A helical minibinder against TraB

The starting design is a 74-residue minibinder that lays its third helix along a largely helical surface of the conjugal transfer protein TraB from Streptomycetaceae. All structures and binding outcomes described here are computed, not measured.

Target sequence: MSSGNTGETVTSDDNSYKAIQAKLTRLSNALDDKAAELEVLQNRMKANAKKAQDTAQAIEHADLDPRFVELTSAVSTALGGAAVHIQRLTEDTVASASHSRVLQRSHARFYGELDEVRSNRREKTPKPGFFDD

Starting design: MSAVEKFKEKLREAAEKHGFLESKEGQKKAVSEMVEIAKEFSDEISQLEIMRVISEVLADVIEEKFEELKEEKS

Co-folded model of the target and the binder:
Amino acid sequence: MSSGNTGETVTSDDNSYKAIQAKLTRLSNALDDKAAELEVLQNRMKANAKKAQDTAQAIEHADLDPRFVELTSAVSTALGGAAVHIQRLTEDTVASASHSRVLQRSHARFYGELDEVRSNRREKTPKPGFFDD
Amino acid sequence: MSAVEKFKEKLREAAEKHGFLESKEGQKKAVSEMVEIAKEFSDEISQLEIMRVISEVLADVIEEKFEELKEEKS
């Protein structure tokens, strides 16, 4: 129920704080989930690269067509290289999740303290506001 | 048929069509077609799932070819 004041500014600040906190929580959780997915992908790609490498070696030892050895080795190399790139992406994703949590804690500390001060004023509780920055 | 099953089928078709494990030129053509197929499915299948499926299909195709060559040699 709006009572004729444009409290939208204050309500927007509260909504913005909570919305930012909620988005940062969702981001951090999504990055953790993505990192877990990337670790699974990395391990599967490493296993597939090793399978291809082992196959290439088996073909060579069986004295089979050397063109197949070359083509299989190319696939093994590509899969291994891709696994290394996924490893770097995993590491970056883990780091991003950590950074997002640091940002979330800083935002909460800074704007959570501000929101608490604003809430106390609106409750009209007469307490000596002693606010640290 | 699920989008992933359709994607796998198209990847295998590209590999067979171009001779993925029969010549360097065939391998390049197959890979180029596989890239286009992946773009086609990018709205239906997530990027990570696309990479996972491609990796699986390539490893399987290699293993299947090896088994074929072993039986031909024996």

At one end of helix 3, binder Leu48 and Arg52 lie against target Leu41. Midway along, binder Ser55, Asp60 and Glu63 make polar contacts with target Asn48 and Lys51. Toward the far end, binder Ile62, Phe66 and Leu69 cover a hydrophobic surface that includes target Ile59, Leu64, Phe68 and Val75. Helix 2 and the preceding loop add contacts around target Glu70 and Leu71. Each variant is built from and compared with the current lead, initially this design, and edits carry forward only where stated.

(1) Predicted affinity for the D60Y+F66L variant drops sharply. In the current lead, binder Asp60 forms a salt bridge with target Lys51, and Phe66 rests against target Thr55, Ala58, Ile59 and Leu64. The variant cannot be placed reliably, and either the lost charge or the smaller leucine could be responsible.

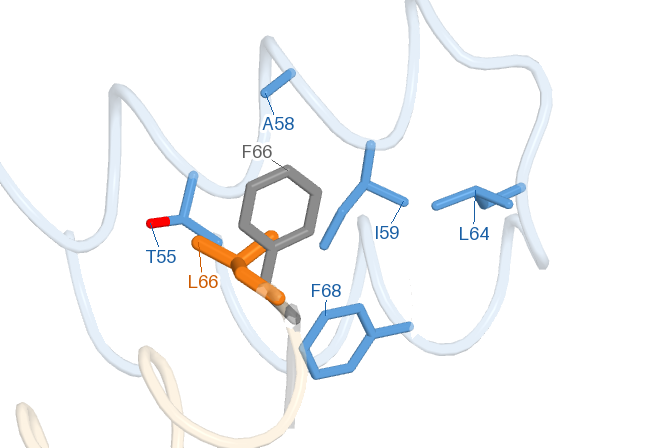
F66L, overlaid on the earlier pose near target Thr55, Ile59 and Leu64, with the old side chain gray, the new one orange and target residues blue. Here and below, any dashes link polar atoms that lie close in one sampled model; the text follows the consensus of the predictions, so the two can differ.

(2) The modelled effect of K24A+I62W on binding is strongly detrimental. Alanine cannot keep the salt bridge from binder Lys24 to target Glu70, and tryptophan may be too large for the space Ile62 fills among target Thr55, Thr72 and Val75. No dependable pose emerges to distinguish these explanations.

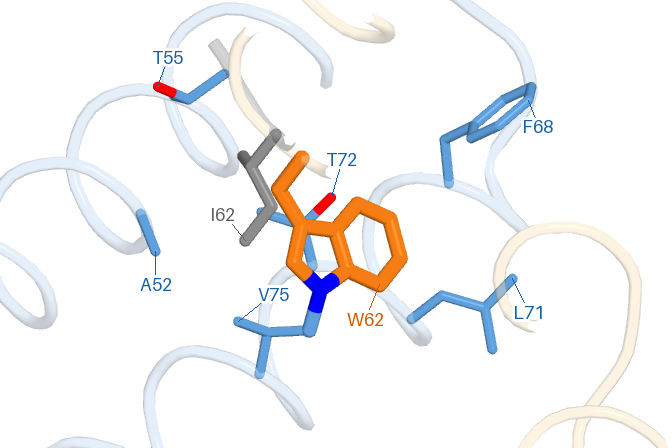
I62W among target Thr55, Thr72 and Val75.

(3) For L48S+I62Y, the predicted outcome is a large loss of affinity. Serine lacks the bulk that binder Leu48 sets against target Glu37, Leu38 and Leu41, while tyrosine again puts a ring at position 62. The binder's placement becomes uncertain.

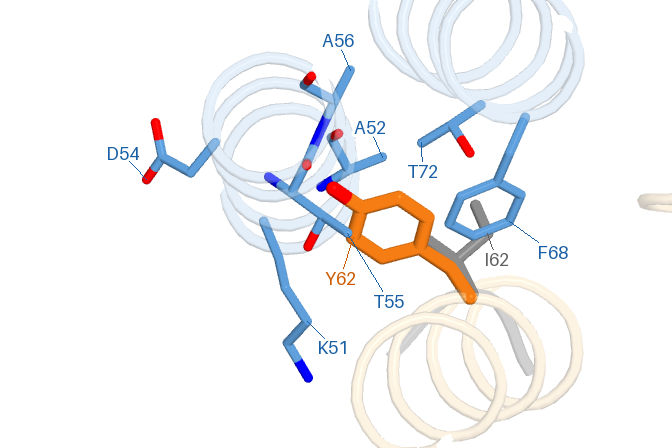
I62Y, overlaid on the earlier pose near target Ala52, Thr55 and Thr72.

(4) Where I62Y+L69I is made, computed affinity falls steeply. Binder Leu69 had touched target Leu64 and Phe68, and the new contacts cannot be assigned. Every aromatic replacement of binder Ile62 has fared badly, suggesting limited room, although none is tested alone.

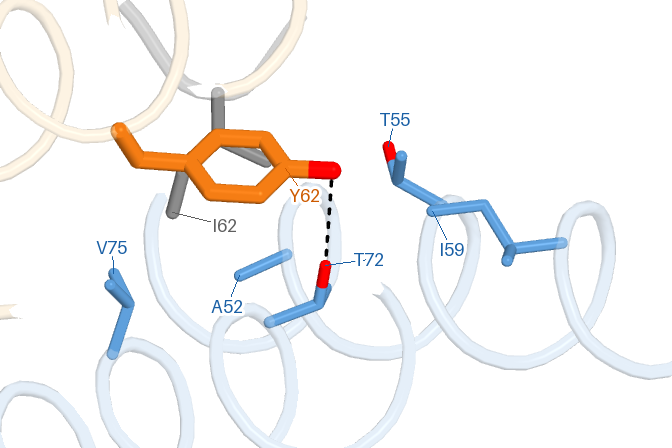
I62Y beside target Thr55, Ile59, Thr72 and Val75.

(5) A59S+F66V is expected to bind far more weakly than the current lead. Serine adds a hydroxyl where binder Ala59 met target Asn48, and valine probably cannot span the patch that Phe66 covered. Without a trustworthy pose, the cause stays open.

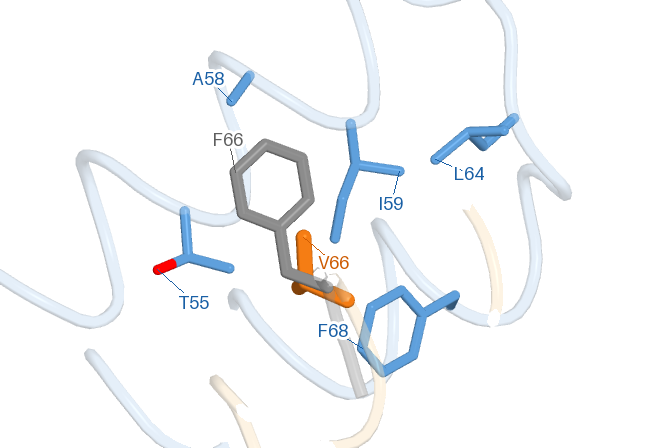
F66V facing target Thr55, Ala58, Ile59 and Leu64.

(6) Predicted affinity for L48E+S55A goes down substantially. Alanine removes the hydroxyl through which binder Ser55 hydrogen-bonds to target Asn48, and the new Glu48 may be repelled by target Glu37. The complex has no well-defined arrangement.

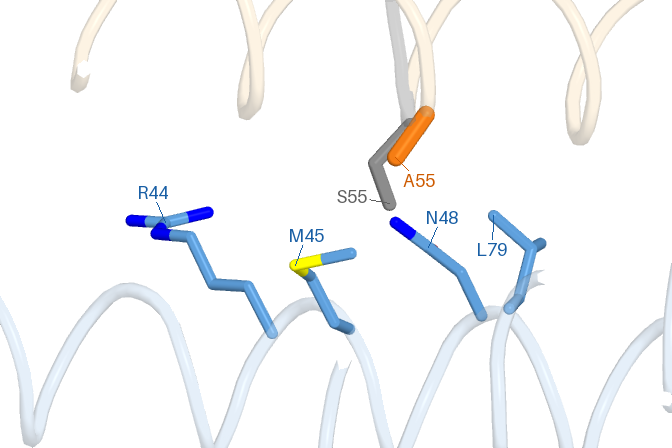
S55A, overlaid on the earlier pose near target Met45, Asn48 and Leu79.

(7) The computed effect of L48R+L58A on binding is highly unfavorable. Arginine brings a charge toward target Leu38 and Leu41, while alanine shortens the side chain that reached target Val75. Both plausibly weaken hydrophobic packing, but the pose is too uncertain to show it.

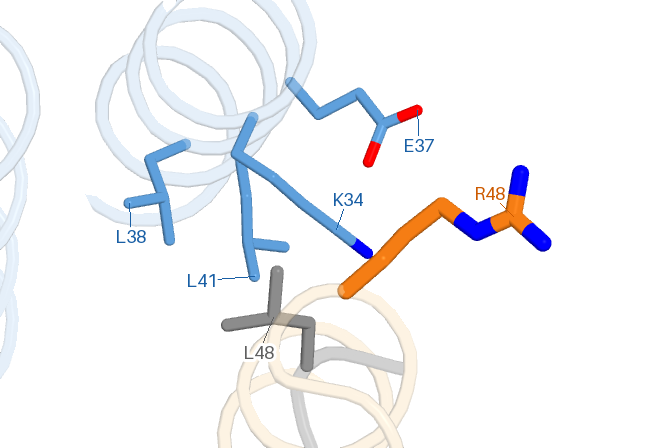
L48R near target Lys34, Glu37, Leu38 and Leu41.

(8) For L21M+R52M, the prediction is a large gain of affinity. Binder Arg52 had held its positive charge close to that of target Arg44. Neutral, flexible Met52 keeps the packing against target Leu41 and Arg44 and adds Met45. Binder Met21 retains target Leu71 but loses Phe68, and binder Ser55 now meets target Leu79. Relief of repulsion is a likely contributor, though the edits are not separated. This variant becomes the current lead.

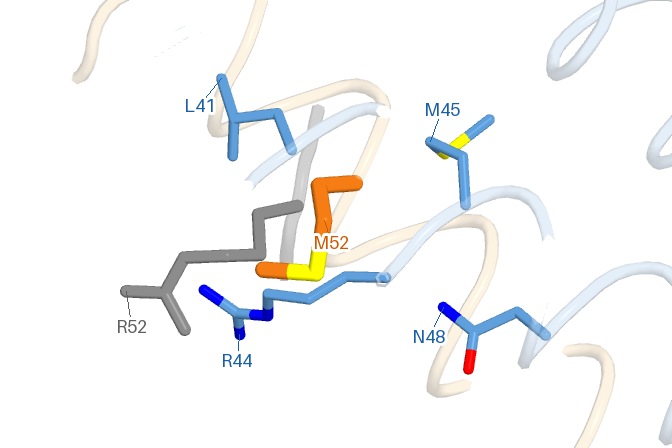
R52M beside target Leu41, Arg44 and Met45.

(9) With V31L+L58M, modelled affinity declines. Binder Met58 sits against target Val75, which Leu58 only grazes in the current lead, and position 31 makes no lasting target contact with either side chain. Binder Leu48 and Met51 gain packing while Ser55 and Ile62 lose some, so the contacts do not clearly explain the decline.

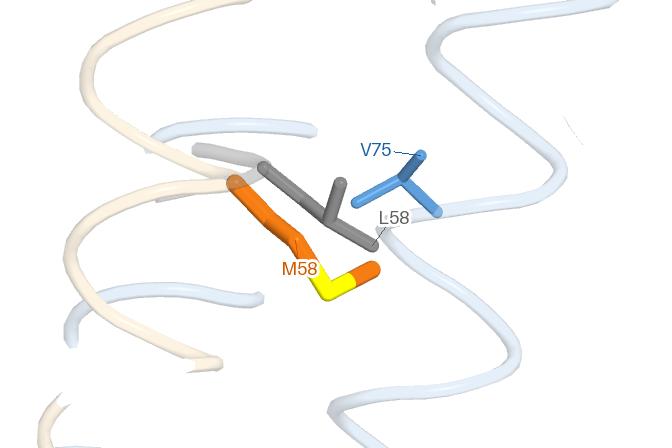
L58M next to target Val75.

(10) L69K+K73Q is predicted to be a much weaker binder than the current lead. Binder Leu69 had covered target Leu64 and Phe68, and Lys73 had hydrogen-bonded to the backbone of target Ala62. A charge probably suits that hydrophobic patch poorly, though no reliable placement is available to confirm it.

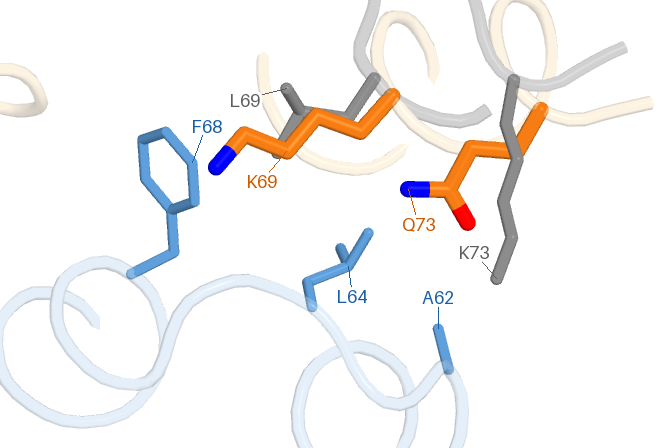
L69K+K73Q, overlaid on the earlier pose near target Ala62, Leu64 and Phe68.

(11) Computed affinity for K24Y+M52W falls markedly. Binder Tyr24 leans on target Leu71 in place of the lysine's salt bridge to Glu70. Binder Trp52 still touches target Leu41 and Arg44 but misses Met45, perhaps because a rigid ring adapts less readily than methionine.

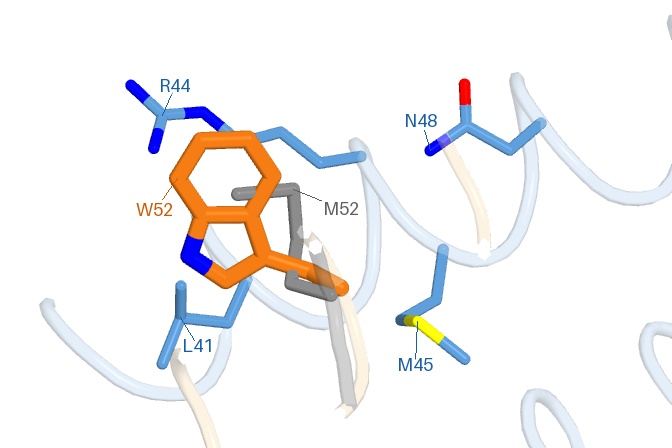
M52W near target Leu41, Arg44 and Met45.

(12) The predicted effect of E22Q+Q27W on binding is severely detrimental. The backbone hydrogen bond from binder Glu22 to target Arg67 gives way to faint contact. Binder Trp27 stays against target Leu71 but loses glutamine's hydrogen bond to its backbone. Despite gains elsewhere, binder Phe20, Met21 and Met51 each lose a partner, suggesting a shifted interface.

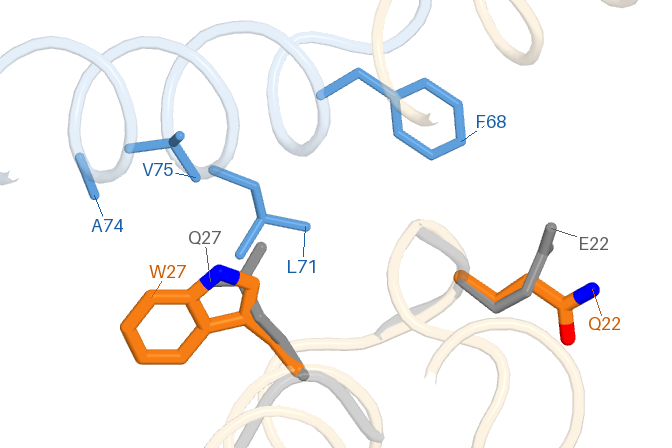
E22Q+Q27W with target Phe68, Leu71, Ala74 and Val75.

(13) For L58Q+A59V, the computed outcome is a gain of affinity. Binder Val59 keeps alanine's contacts with target Asn48 and Lys51, possibly filling the space better, while Gln58 only brushes target Val75 and Leu79. Binder Met51 reaches target Leu41, and a salt bridge forms between binder Glu56 and target Arg44 as that between binder Asp60 and target Lys51 disappears. Neither edit can be credited alone, and both pass into the current lead.

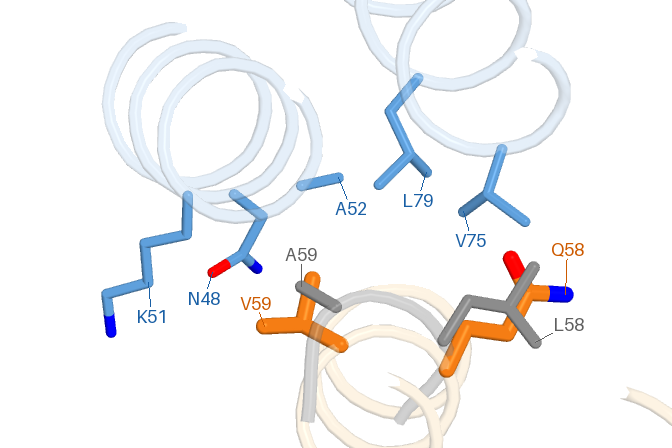
L58Q+A59V near target Asn48, Lys51, Val75 and Leu79.

(14) Where M21Y+M52Y is made, expected affinity drops steeply. Binder Tyr21 adds contact with target Phe68 and a hydrogen bond to Thr72, but binder Tyr52 and Met51 both lose target Leu41. The salt bridge to target Arg44 and the hydrogen bond to target Ala62 also vanish. As with tryptophan, a ring at position 52 may fit poorly.

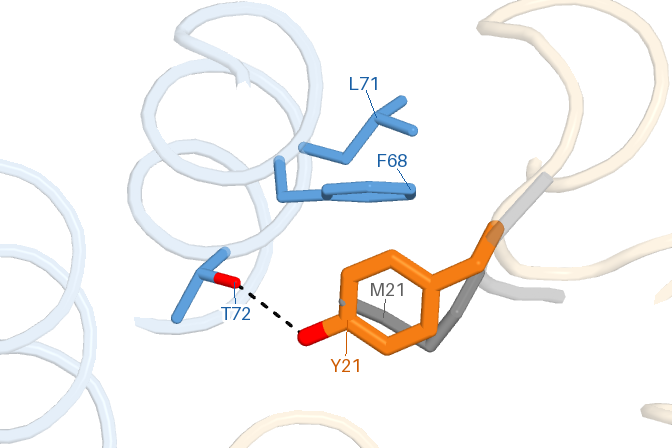
M21Y beside target Phe68, Leu71 and Thr72.

(15) E22L+M51E is modelled as a far weaker binder than the current lead. Binder Glu22 had bonded through its backbone to target Arg67, and Met51 had nestled against target Leu41 and Ile86. Burying a carboxylate at position 51 is probably costly, although the variant's pose is unresolved.

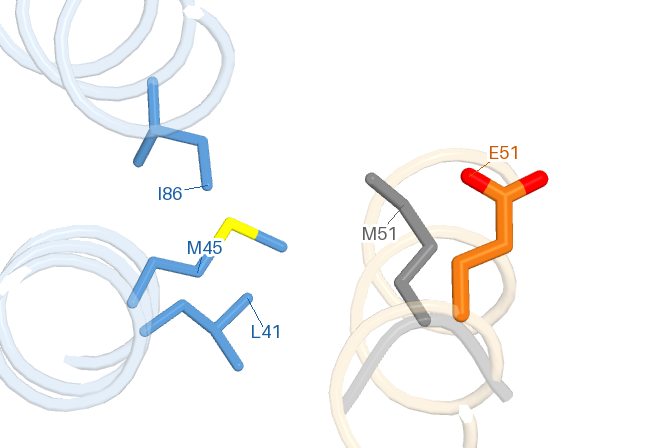
M51E among target Leu41, Met45 and Ile86.

(16) Predicted affinity for E22V+F66I goes down. Binder Val22 preserves the backbone hydrogen bond to target Arg67, which therefore does not require glutamate. Binder Ile66 keeps target Thr55 and Ile59 but no longer reaches Ala58 or Leu64, making reduced coverage the likelier cause.

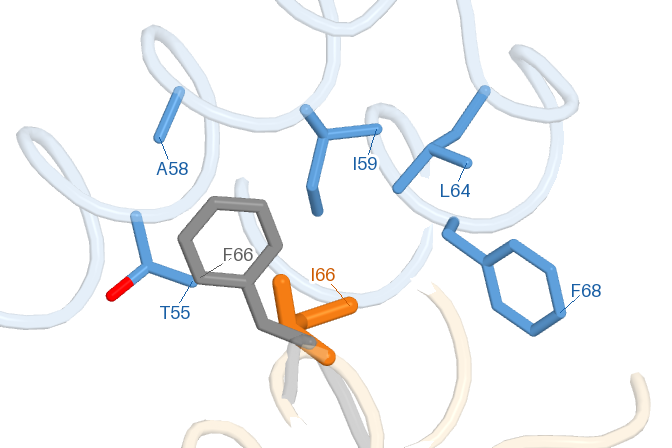
F66I facing target Thr55, Ala58, Ile59 and Leu64.

(17) The modelled effect of E56D+Q58M on binding is favorable. The shorter binder Asp56 retains the salt bridge to target Arg44 and adds a hydrogen bond to Asn48. Binder Met58 meets target Val75 more fully than glutamine did, while Leu48 loses target Leu41. Because Met58 also appears in the weaker-ranked variant 9, any benefit from it may depend on context. Both edits join the current lead.

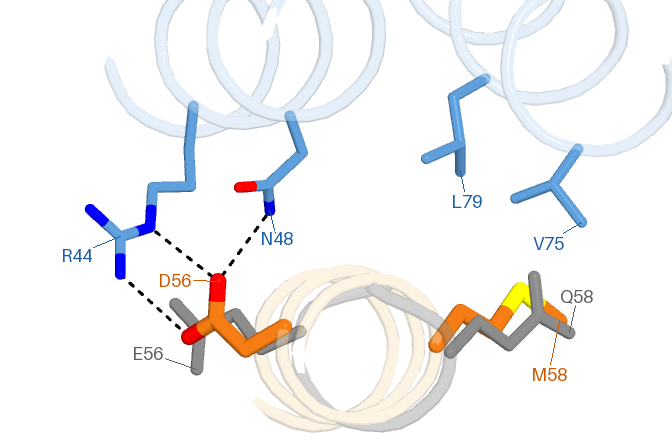
E56D+Q58M near target Arg44, Asn48, Val75 and Leu79.

(18) For M58I+F66K, the predicted outcome is a loss of affinity. Binder Ile58 maintains contact with target Val75, but Lys66, like isoleucine before it, misses target Ala58 and Leu64. Binder Glu22 also loses its bond to target Arg67, and Gln27 its packing against target Leu71. The missing ring may again contribute.

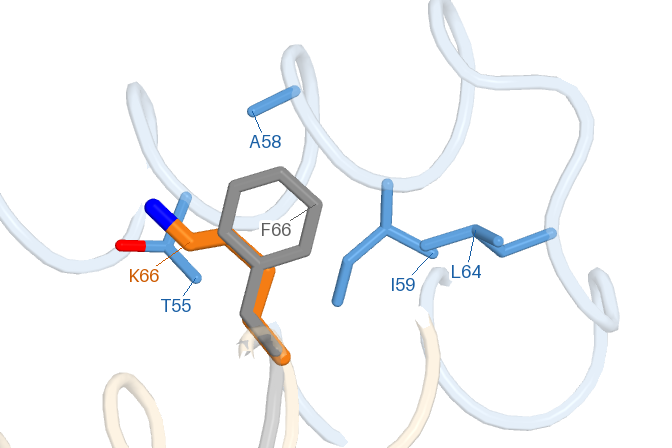
F66K facing target Thr55, Ala58, Ile59 and Leu64.

The best design overall is variant 17, which carries L21M+R52M+E56D+L58M+A59V relative to the start and is predicted to bind far better.

Final design: MSAVEKFKEKLREAAEKHGFMESKEGQKKAVSEMVEIAKEFSDEISQLEIMMVISDVMVDVIEEKFEELKEEKS

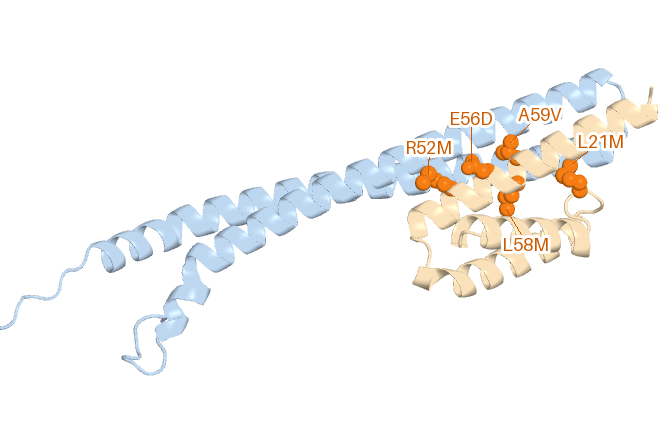
The final complex, with the target pale blue, the binder pale orange and side chains that differ from the start as orange spheres.

The predictions favor a helix with a hydrophobic face and a few matched polar groups, though paired edits leave each preference an inference. Flexible, nonpolar methionines at binder positions 51 and 52 suit the surface around target Leu41. Binder Ser55 and Asp56 supply hydrogen bonds to target Asn48, with the acid also pairing with target Arg44. Farther along the binder, the models favor moderate nonpolar bulk at 58 and 59, isoleucine at 62, a phenyl ring at 66 and leucine at 69. Binder Leu48 is best retained, as are Lys24 and Gln27 for their polar links to target Glu70 and Leu71. The predictions disfavor binders with aromatic rings at 52 or 62, arginine at 52, non-aromatic replacements at 66, or charges at 48, 51 or 69.